# Redesigning a minibinder against 4a-hydroxytetrahydrobiopterin dehydratase

The target is 4a-hydroxytetrahydrobiopterin dehydratase.

Target sequence: MRNAATGSTKRSIRAETAAGTTATSGDEHVALHEKRCVPCEGGVPPLTADEQAPLLAELNDDWNVVSDHHLERTWGFDDFAAAIEFVNAAGAVCEEQFHHADFDFGWGRAKVTIWTHKIDGLTESDFVLAAKLDQI

Starting binder sequence: SYPRYRFTFDSDEQLDWIFEYLEERVGDSELFRKFREKFEKFKEFMSSGGGDDPEEYHKLKEELIELVQELFREERERRRRRRRRRDG

Modelled complex:
């Protein structure tokens, strides 16, 4: 059972966001959390702010883009056990997607930071991972 | 680079809770034995007037934090192995 991790935000919904974008699966758009992170081989520029905006709109409101460089969000919990369980669950998603995040955690709190190190900036996969973490 | 797991604690009470948490989950590991030794040294340092030596306090705290982070890594590996066995 997901504990305080899923309840740490304003009553967030695991359902797809309402805002649709251009369709990516044969019929309609595909929500970010339904996509899969893809490897970045480098040599491409990071997403611009204009490219980030529609992706950010699909994420929980608590996510922020910092300096056009990384995504970050902080979850609050009642105690350390809840924070650790969240970090373990989020880490498992990162492993499944082969896309990782930095975790800063302690009593009652976990901050997740996501960017693509090969290009020192943001890719669509960073937003896909964030959207999947929203479903925890 | 690889994901980074950065842990912190702010009080002796939090450290005591973390010790019990890790003992229950990875208390049989060689790494936990090393952590227990450092934990006990830290407790003795604090009870013997450790506030008089802030340099030693920070050194001991950083050593504990590093060991805790390694123990969390070990616990995650054990959870991964349990999931793999149940799924296979």
């Amino acid at each position: 059972m997901r504990n305080a991790a899923t309840g740490s935000t304003k009553r967030s919904i695991r359902a797809e966001t309402a805002a649709g974008t251009t369709a990516t699966s044969g019929d309609e758009h595909v929500a970010l959390h339904e996509k899969r992170c893809v490897p970045c081989e480098g040599g491409v520029p990071p997403l611009t702010a204009d490219e980030q905006a529609p992706l950010l709109a699909e994420l929980n409101d608590d996510w922020n883009v910092v300096s056009d460089h990384h995504l970050e969000r902080t979850w609050g919990f009642d105690d350390f056990a809840a924070a650790i369980e969240f970090v373990n669950a989020a880490g498992a998603v990162c492993e499944e997607q082969f896309h990782h995040a930095d975790f800063d955690f302690g009593w009652g709190r976990a901050k997740v930071t996501i960017w693509t190190h090969k290009i020192d900036g943001l890719t669509e996969s960073d937003f896909v991972l964030a959207a999947k973490l929203d479903q925890i | 680079s690889y994901p980074r797991y950065r842990f912190t604690f702010d009080s002796d009470e939090q450290l005591d809770w973390i010790f019990e948490y890790l003992e229950e989950r990875v208390g049989d590991s060689e790494l936990f034995r090393k952590f227990r030794e450092k934990f006990e040294k830290f407790k003795e340092f604090m009870s013997s007037g450790g506030g008089d030596d802030p340099e030693e306090y920070h050194k001991l705290k950083e050593e504990l934090i590093e060991l805790v982070q390694e123990l969390f890594r070990e616990e995650r590996e054990r959870r991964r192995r349990r999931r793999r066995r149940r799924d296979g």

All structures and effects on binding described here are computed predictions, with no laboratory measurement behind them.

Step 1. Tyr5Trp, in the binder's strand, is predicted to diminish binding. The tyrosine lies against Val87, Phe103 and Phe105 of the target, and tryptophan keeps these partners while also reaching Gly91. Elsewhere, binder Trp17 picks up target Ile84, but binder Arg79 loses its salt bridge to target Glu85. The larger ring may fit only by shifting the binder a little. The starting design remains the template, the best design so far, on which the next replacement is made.

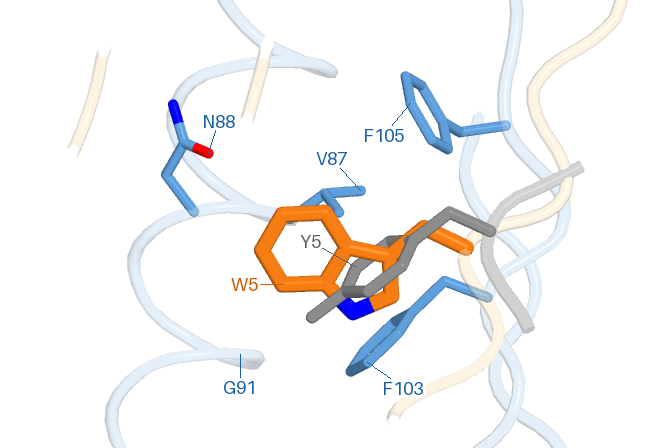
Tyr5Trp beside target Val87, Gly91, Phe103 and Phe105, with the old side chain gray, the new one orange and target residues blue. Throughout, dashed lines are the polar contacts of just the one model drawn; only those that persist from model to model count as bonds in the text.

Step 2. Tyr2His and Trp17Glu together are expected to enhance affinity. In the binder's N-terminal loop, Tyr2 has no lasting partner, whereas His2 grazes target His100 and Ala101. In its first helix, Trp17 rests on target Phe80, Ala81 and Trp107. Glu17 gives up Ala81 but adds a hydrogen bond to Trp107, which may offset the cost of sitting near the negative charge of target Asp79. Binder Arg4 and Phe7 also gain packing against target Asp102 and Gly106, respectively, and binder Asp10 forms a salt bridge with target Arg109. This step cannot separate the two replacements, and both enter the template.

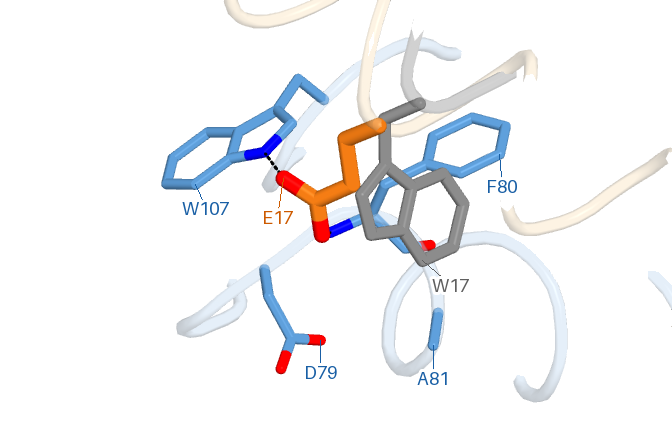
Trp17Glu with target Asp79, Phe80, Ala81 and Trp107.

Step 3. Combining Arg4Gln, Asp10Met and Arg79Ile gives a large predicted loss. In the template, these binder residues form salt bridges from strand, loop and third helix to target Asp102, Arg109 and Glu85, respectively. The variant cannot be placed reliably on the target, so its contacts are unknown. Removing so much charge pairing at once is a plausible cause, though no single replacement can be blamed. None is kept.

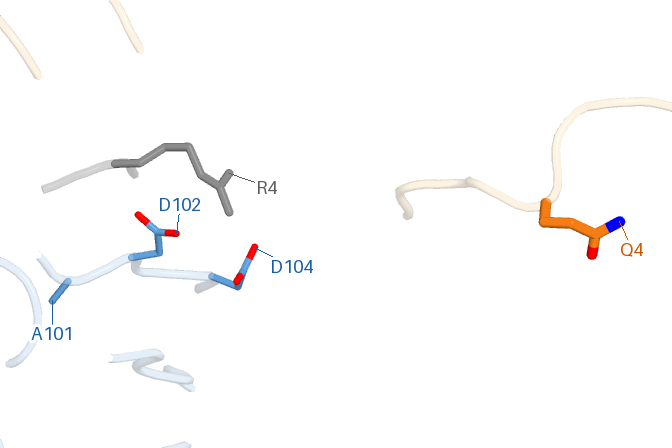
Arg4Gln near target Ala101, Asp102 and Asp104, with the variant superposed on the template's pose.

Step 4. Arg82Glu, in the binder's third helix, is computed to be favorable and joins the template. Neither side chain has a persistent target contact. Elsewhere, binder Pro3 trades target Cys94 for His100, and binder Glu75 is no longer close to the like charge of target Glu85. An acid might ease repulsion within this arginine-rich stretch of helix, but the contacts offer no direct explanation.

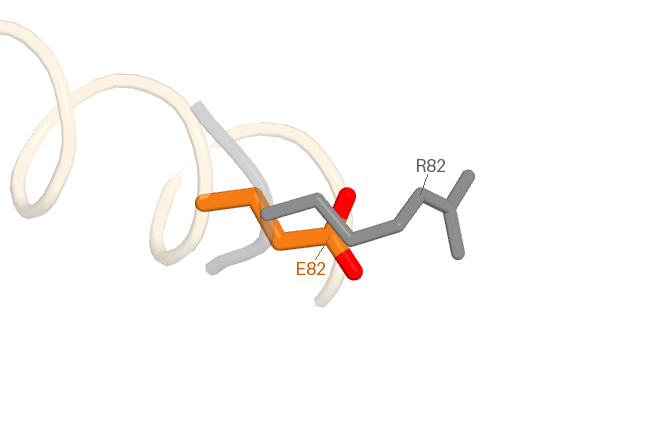
Arg82Glu, with no target residue near enough to draw.

Step 5. With Glu17Trp, which restores the original residue, the design is predicted to bind worse. The template's glutamate hydrogen bonds to target Trp107 and the backbone of Phe80. Tryptophan offers only packing against Phe80 and Ala81, and binder Phe7 loses touch with target Gly106. This reversal isolates position 17 and suggests that a hydrogen-bond acceptor is worth more here than aromatic bulk, even beside target Asp79. Glu17 stays.

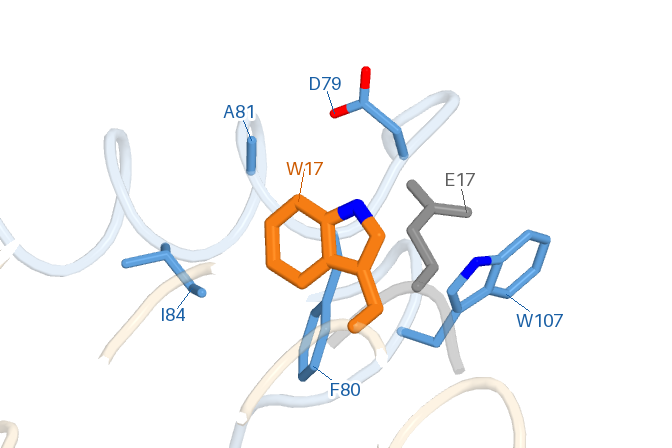
Glu17Trp with target Asp79, Phe80, Ala81, Ile84 and Trp107.

Step 6. Arg76His leaves predicted binding about the same. From the binder's third helix, the arginine hydrogen bonds to the backbone of target Asn88 and Gly91 and forms a salt bridge with Glu95. Histidine instead hydrogen bonds to Asn88 and Glu95, apparently an adequate substitute. Binder Pro3 also loses target His100, and the salt bridge from binder Arg4 to target Asp102 opens, at no evident net cost. The template keeps Arg76.

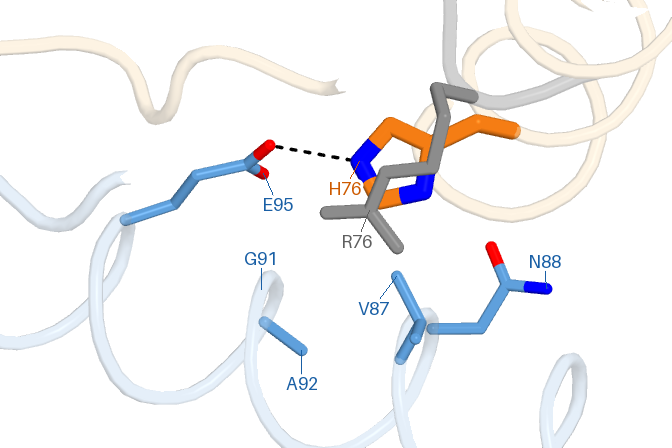
Arg76His with target Asn88, Gly91, Ala92 and Glu95.

Step 7. Arg79Pro is expected to reduce affinity and is dropped. The arginine leans on target Asn88, while proline finds no stable partner. Binder Arg83 loses its salt bridge to target Glu95, and binder Glu17 its hydrogen bond to the backbone of target Phe80. Proline lacks the amide hydrogen a helix relies on, so it probably distorts the third helix as well as removing a contact.

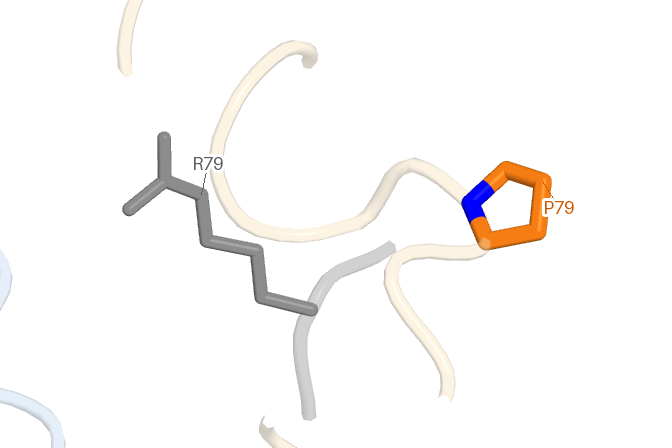
Arg79Pro, with the old binder superposed on the new pose and no target residue close enough to show.

Step 8. The pair Pro3Ala and Thr8Val is computed to be unfavorable. At the start of the binder's strand, Pro3 touches target His100 and Phe103; alanine keeps Phe103 and adds a backbone hydrogen bond to target Glu95. Just past the strand, Val8 preserves threonine's main-chain pairing with target Phe105. Binder His2 gains contact with target Glu95, but the salt bridges from binder Arg4 and Arg83 to target Asp102 and Glu95 disappear. Either replacement could be responsible, and the template is unchanged.

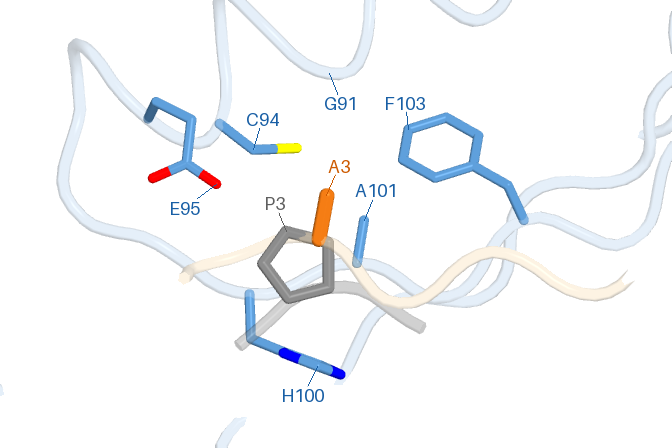
Pro3Ala with target Cys94, Glu95, His100 and Phe103.

Step 9. Ser1Ile, Ile18Leu and Phe72His together are predicted to diminish binding sharply. In the template, binder Ser1 makes a backbone hydrogen bond to target His100, Ile18 meets target Phe80, and Phe72 nestles against target Ile84, Val87, Asn88 and Phe105. No trustworthy arrangement of the complex emerges for the variant. A polar imidazole on that largely greasy surface is a reasonable suspect, but the other replacements may contribute. All are discarded.

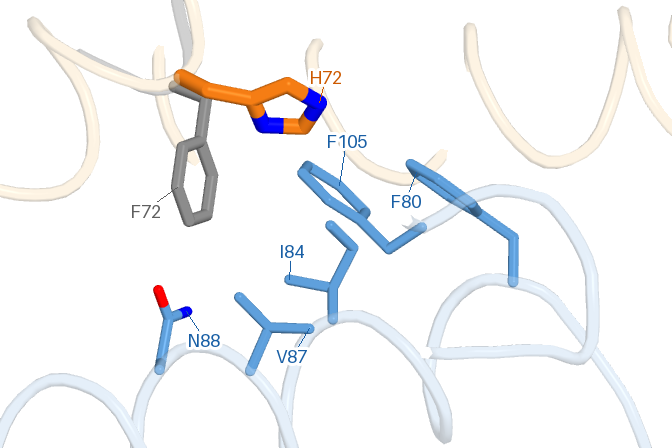
Phe72His among target Phe80, Ile84, Val87, Asn88 and Phe105, with the variant overlaid on the template's pose.

Step 10. Val68Ile is computed to be roughly neutral. This position in the binder's third helix holds no regular contact with the target before or after, so the added carbon presumably has little to act on. Binder His2 gains a backbone hydrogen bond to target His100 as binder Pro3 loses its packing there. Val68 is retained.

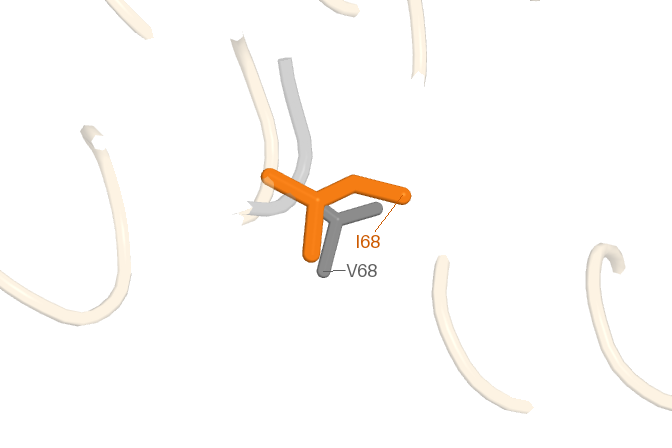
Val68Ile, with no target residue within drawing range.

Step 11. Predicted affinity hardly moves with Phe72Val. Of the ring's target partners, Ile84, Val87, Asn88 and Phe105, valine reaches only Ile84. Binder Arg4 and Arg83 also lose their salt bridges, and binder Arg79 comes away from target Asn88. The contacts do not explain why this costs so little, but a smaller hydrophobic residue seems sufficient here. The template keeps Phe72.

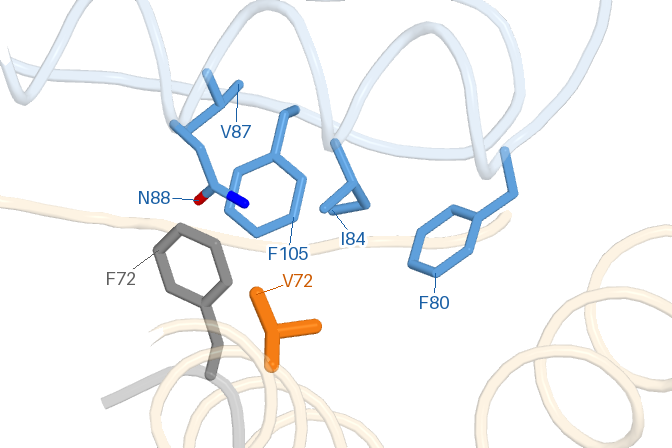
Phe72Val with target Phe80, Ile84, Val87, Asn88 and Phe105.

Step 12. The Tyr5Glu variant is predicted to bind far worse and is set aside. Glutamate retains target Phe103 but abandons Val87 and Phe105. Binder Glu75 gains a hydrogen bond to target Asn88, while binder Glu17 and Arg83 lose their links to the target's Phe80 backbone and Glu95. A carboxylate is probably costly to strip of water on this nonpolar patch. Taken with step 1, the site appears to prefer an aromatic ring of about tyrosine's size.

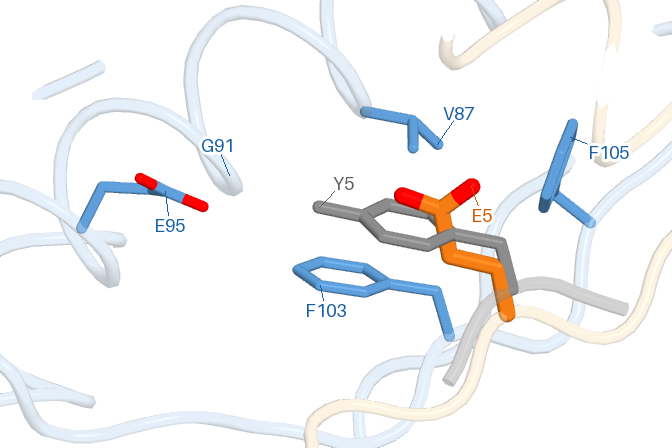
Tyr5Glu with target Val87, Gly91, Glu95, Phe103 and Phe105.

Step 13. Pro3Ala, Ser47Ala and Glu74Arg bring a predicted gain, and all pass into the template. Binder Ala3 keeps target Phe103 and releases His100, while the neighboring His2 settles against target Cys94, Glu95 and Phe98. Binder Arg4 loses its salt bridge to target Asp102. Positions 47 and 74, in the second and third helices, have no sustained target contact in either form. Removing proline may free the N-terminus to fit more closely, but Pro3Ala was also part of the unfavorable pair in step 8 and cannot take the credit alone.

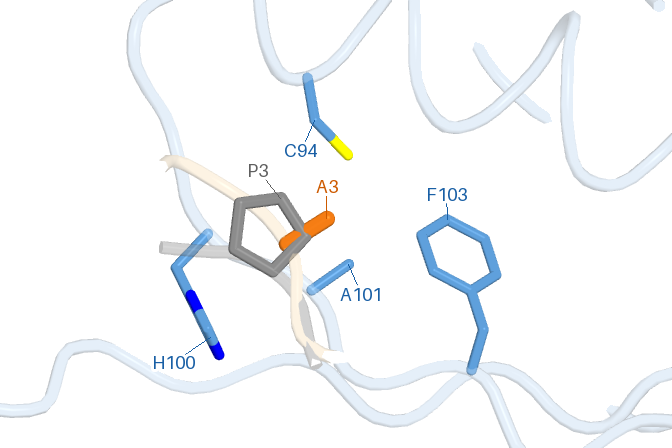
Pro3Ala with target Cys94, His100, Ala101 and Phe103.

Step 14. Arg4Asn, Glu37Arg and Asp53Asn make no appreciable difference to predicted binding. Like arginine, Asn4 pairs through its backbone with target Ala101 and Phe103. Its side chain hydrogen bonds to target Asp102, which arginine rested against, and it also touches His100. Binder positions 37 and 53 stay out of the interface. Main-chain pairing seems to matter more than charge at position 4, and the template stands.

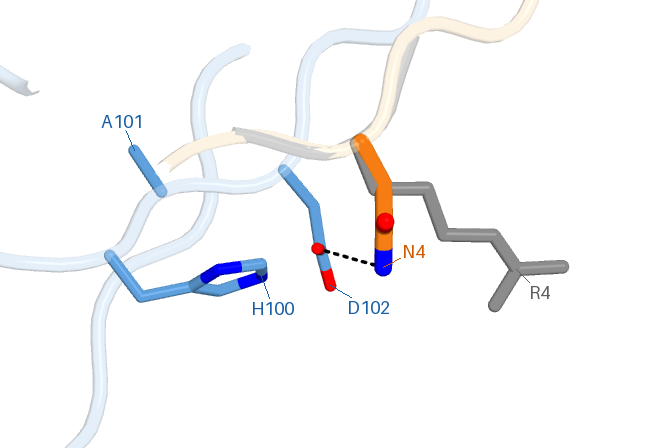
Arg4Asn with target His100, Ala101 and Asp102.

Step 15. With Tyr57Val, Arg73Met and Arg76His, all in the binder's third helix, expected affinity is essentially unchanged. Only position 76 meets the target, where histidine turns a glancing contact with Asn88 into a hydrogen bond. Binder Thr8 gains a hydrogen bond to target Arg109, and Phe72 reaches target Val87. Against this, binder Tyr5, Arg6 and Glu17 lose packing on target Phe105, Asp104 and Phe80, respectively. These shifts may simply cancel, and nothing is carried forward.

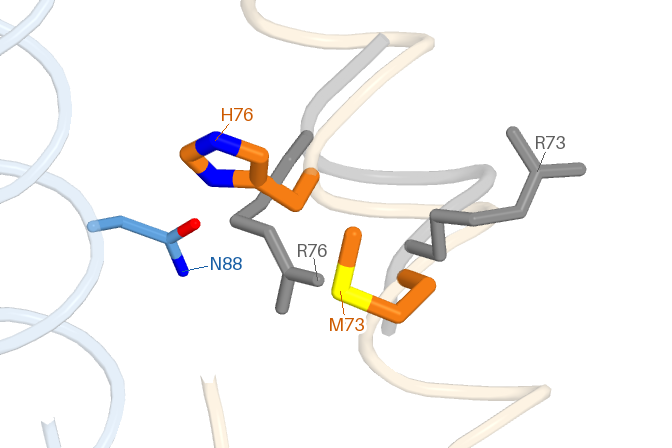
Arg76His and Arg73Met with target Asn88.

Step 16. Thr8Val with Arg76His is computed to be strongly unfavorable, and neither is adopted. Val8 keeps the backbone bond to target Phe105, while His76 hydrogen bonds to target Asn88, which arginine only brushed, and touches Gly91. Binder Ser1 and His2 gain hydrogen bonds to target Glu95, but binder Tyr5 loses target Phe105, and Phe72 exchanges target Phe80 for Val87. These changes scarcely explain so large an effect. Since His76 is tolerated in steps 6 and 15 and both Val8 variants fare worse, suspicion falls on losing threonine's hydroxyl, although Thr8Val is never tested alone.

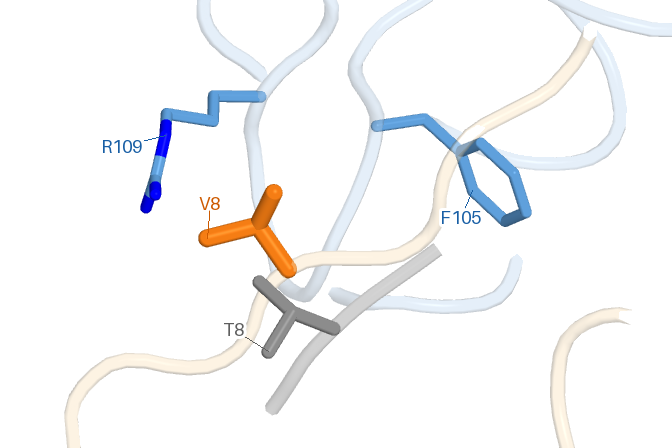
Thr8Val with target Phe105 and Arg109.

The best design overall is the template from step 13, carrying Tyr2His, Pro3Ala, Trp17Glu, Ser47Ala, Glu74Arg and Arg82Glu. It is predicted to bind far better than the starting design, with a confidently modelled interface.

Final binder sequence: SHARYRFTFDSDEQLDEIFEYLEERVGDSELFRKFREKFEKFKEFMASGGGDDPEEYHKLKEELIELVQELFRRERERRRRERRRRDG

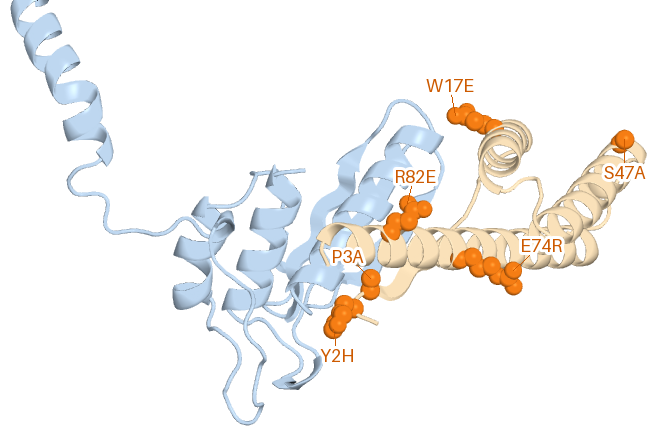
The whole final complex, with the target pale blue, the binder pale orange and side chains that differ from the start as orange spheres.

The predictions favor a binder whose backbone, at positions 2, 4, 6 and 8, pairs with the target strand at Ala101, Phe103 and Phe105. Beside that pairing, they favor hydrophobic cover for target Phe80, Ile84, Val87, Phe103 and Phe105, supplied by binder Tyr5, Phe7, Ile18, Tyr21 and Phe72. Tyrosine is the best residue tried at position 5, whereas position 72 also accepts valine. Position 17 does better with glutamate, which hydrogen bonds to target Trp107 and the Phe80 backbone, than with tryptophan. Binder His2 and Ala3 fit near target Cys94 and Phe103, though their separate contributions are unknown. Binder Arg79 and Arg80 complement target Glu85 and Glu95, and positions 4 and 76 tolerate asparagine and histidine, respectively.

The predictions argue against an acid or a bulkier ring at binder position 5 and against proline at 79. Less certainly, because the evidence comes from combined replacements, they also disfavor valine at 8, histidine at 72 and the removal of several salt-bridging side chains at once.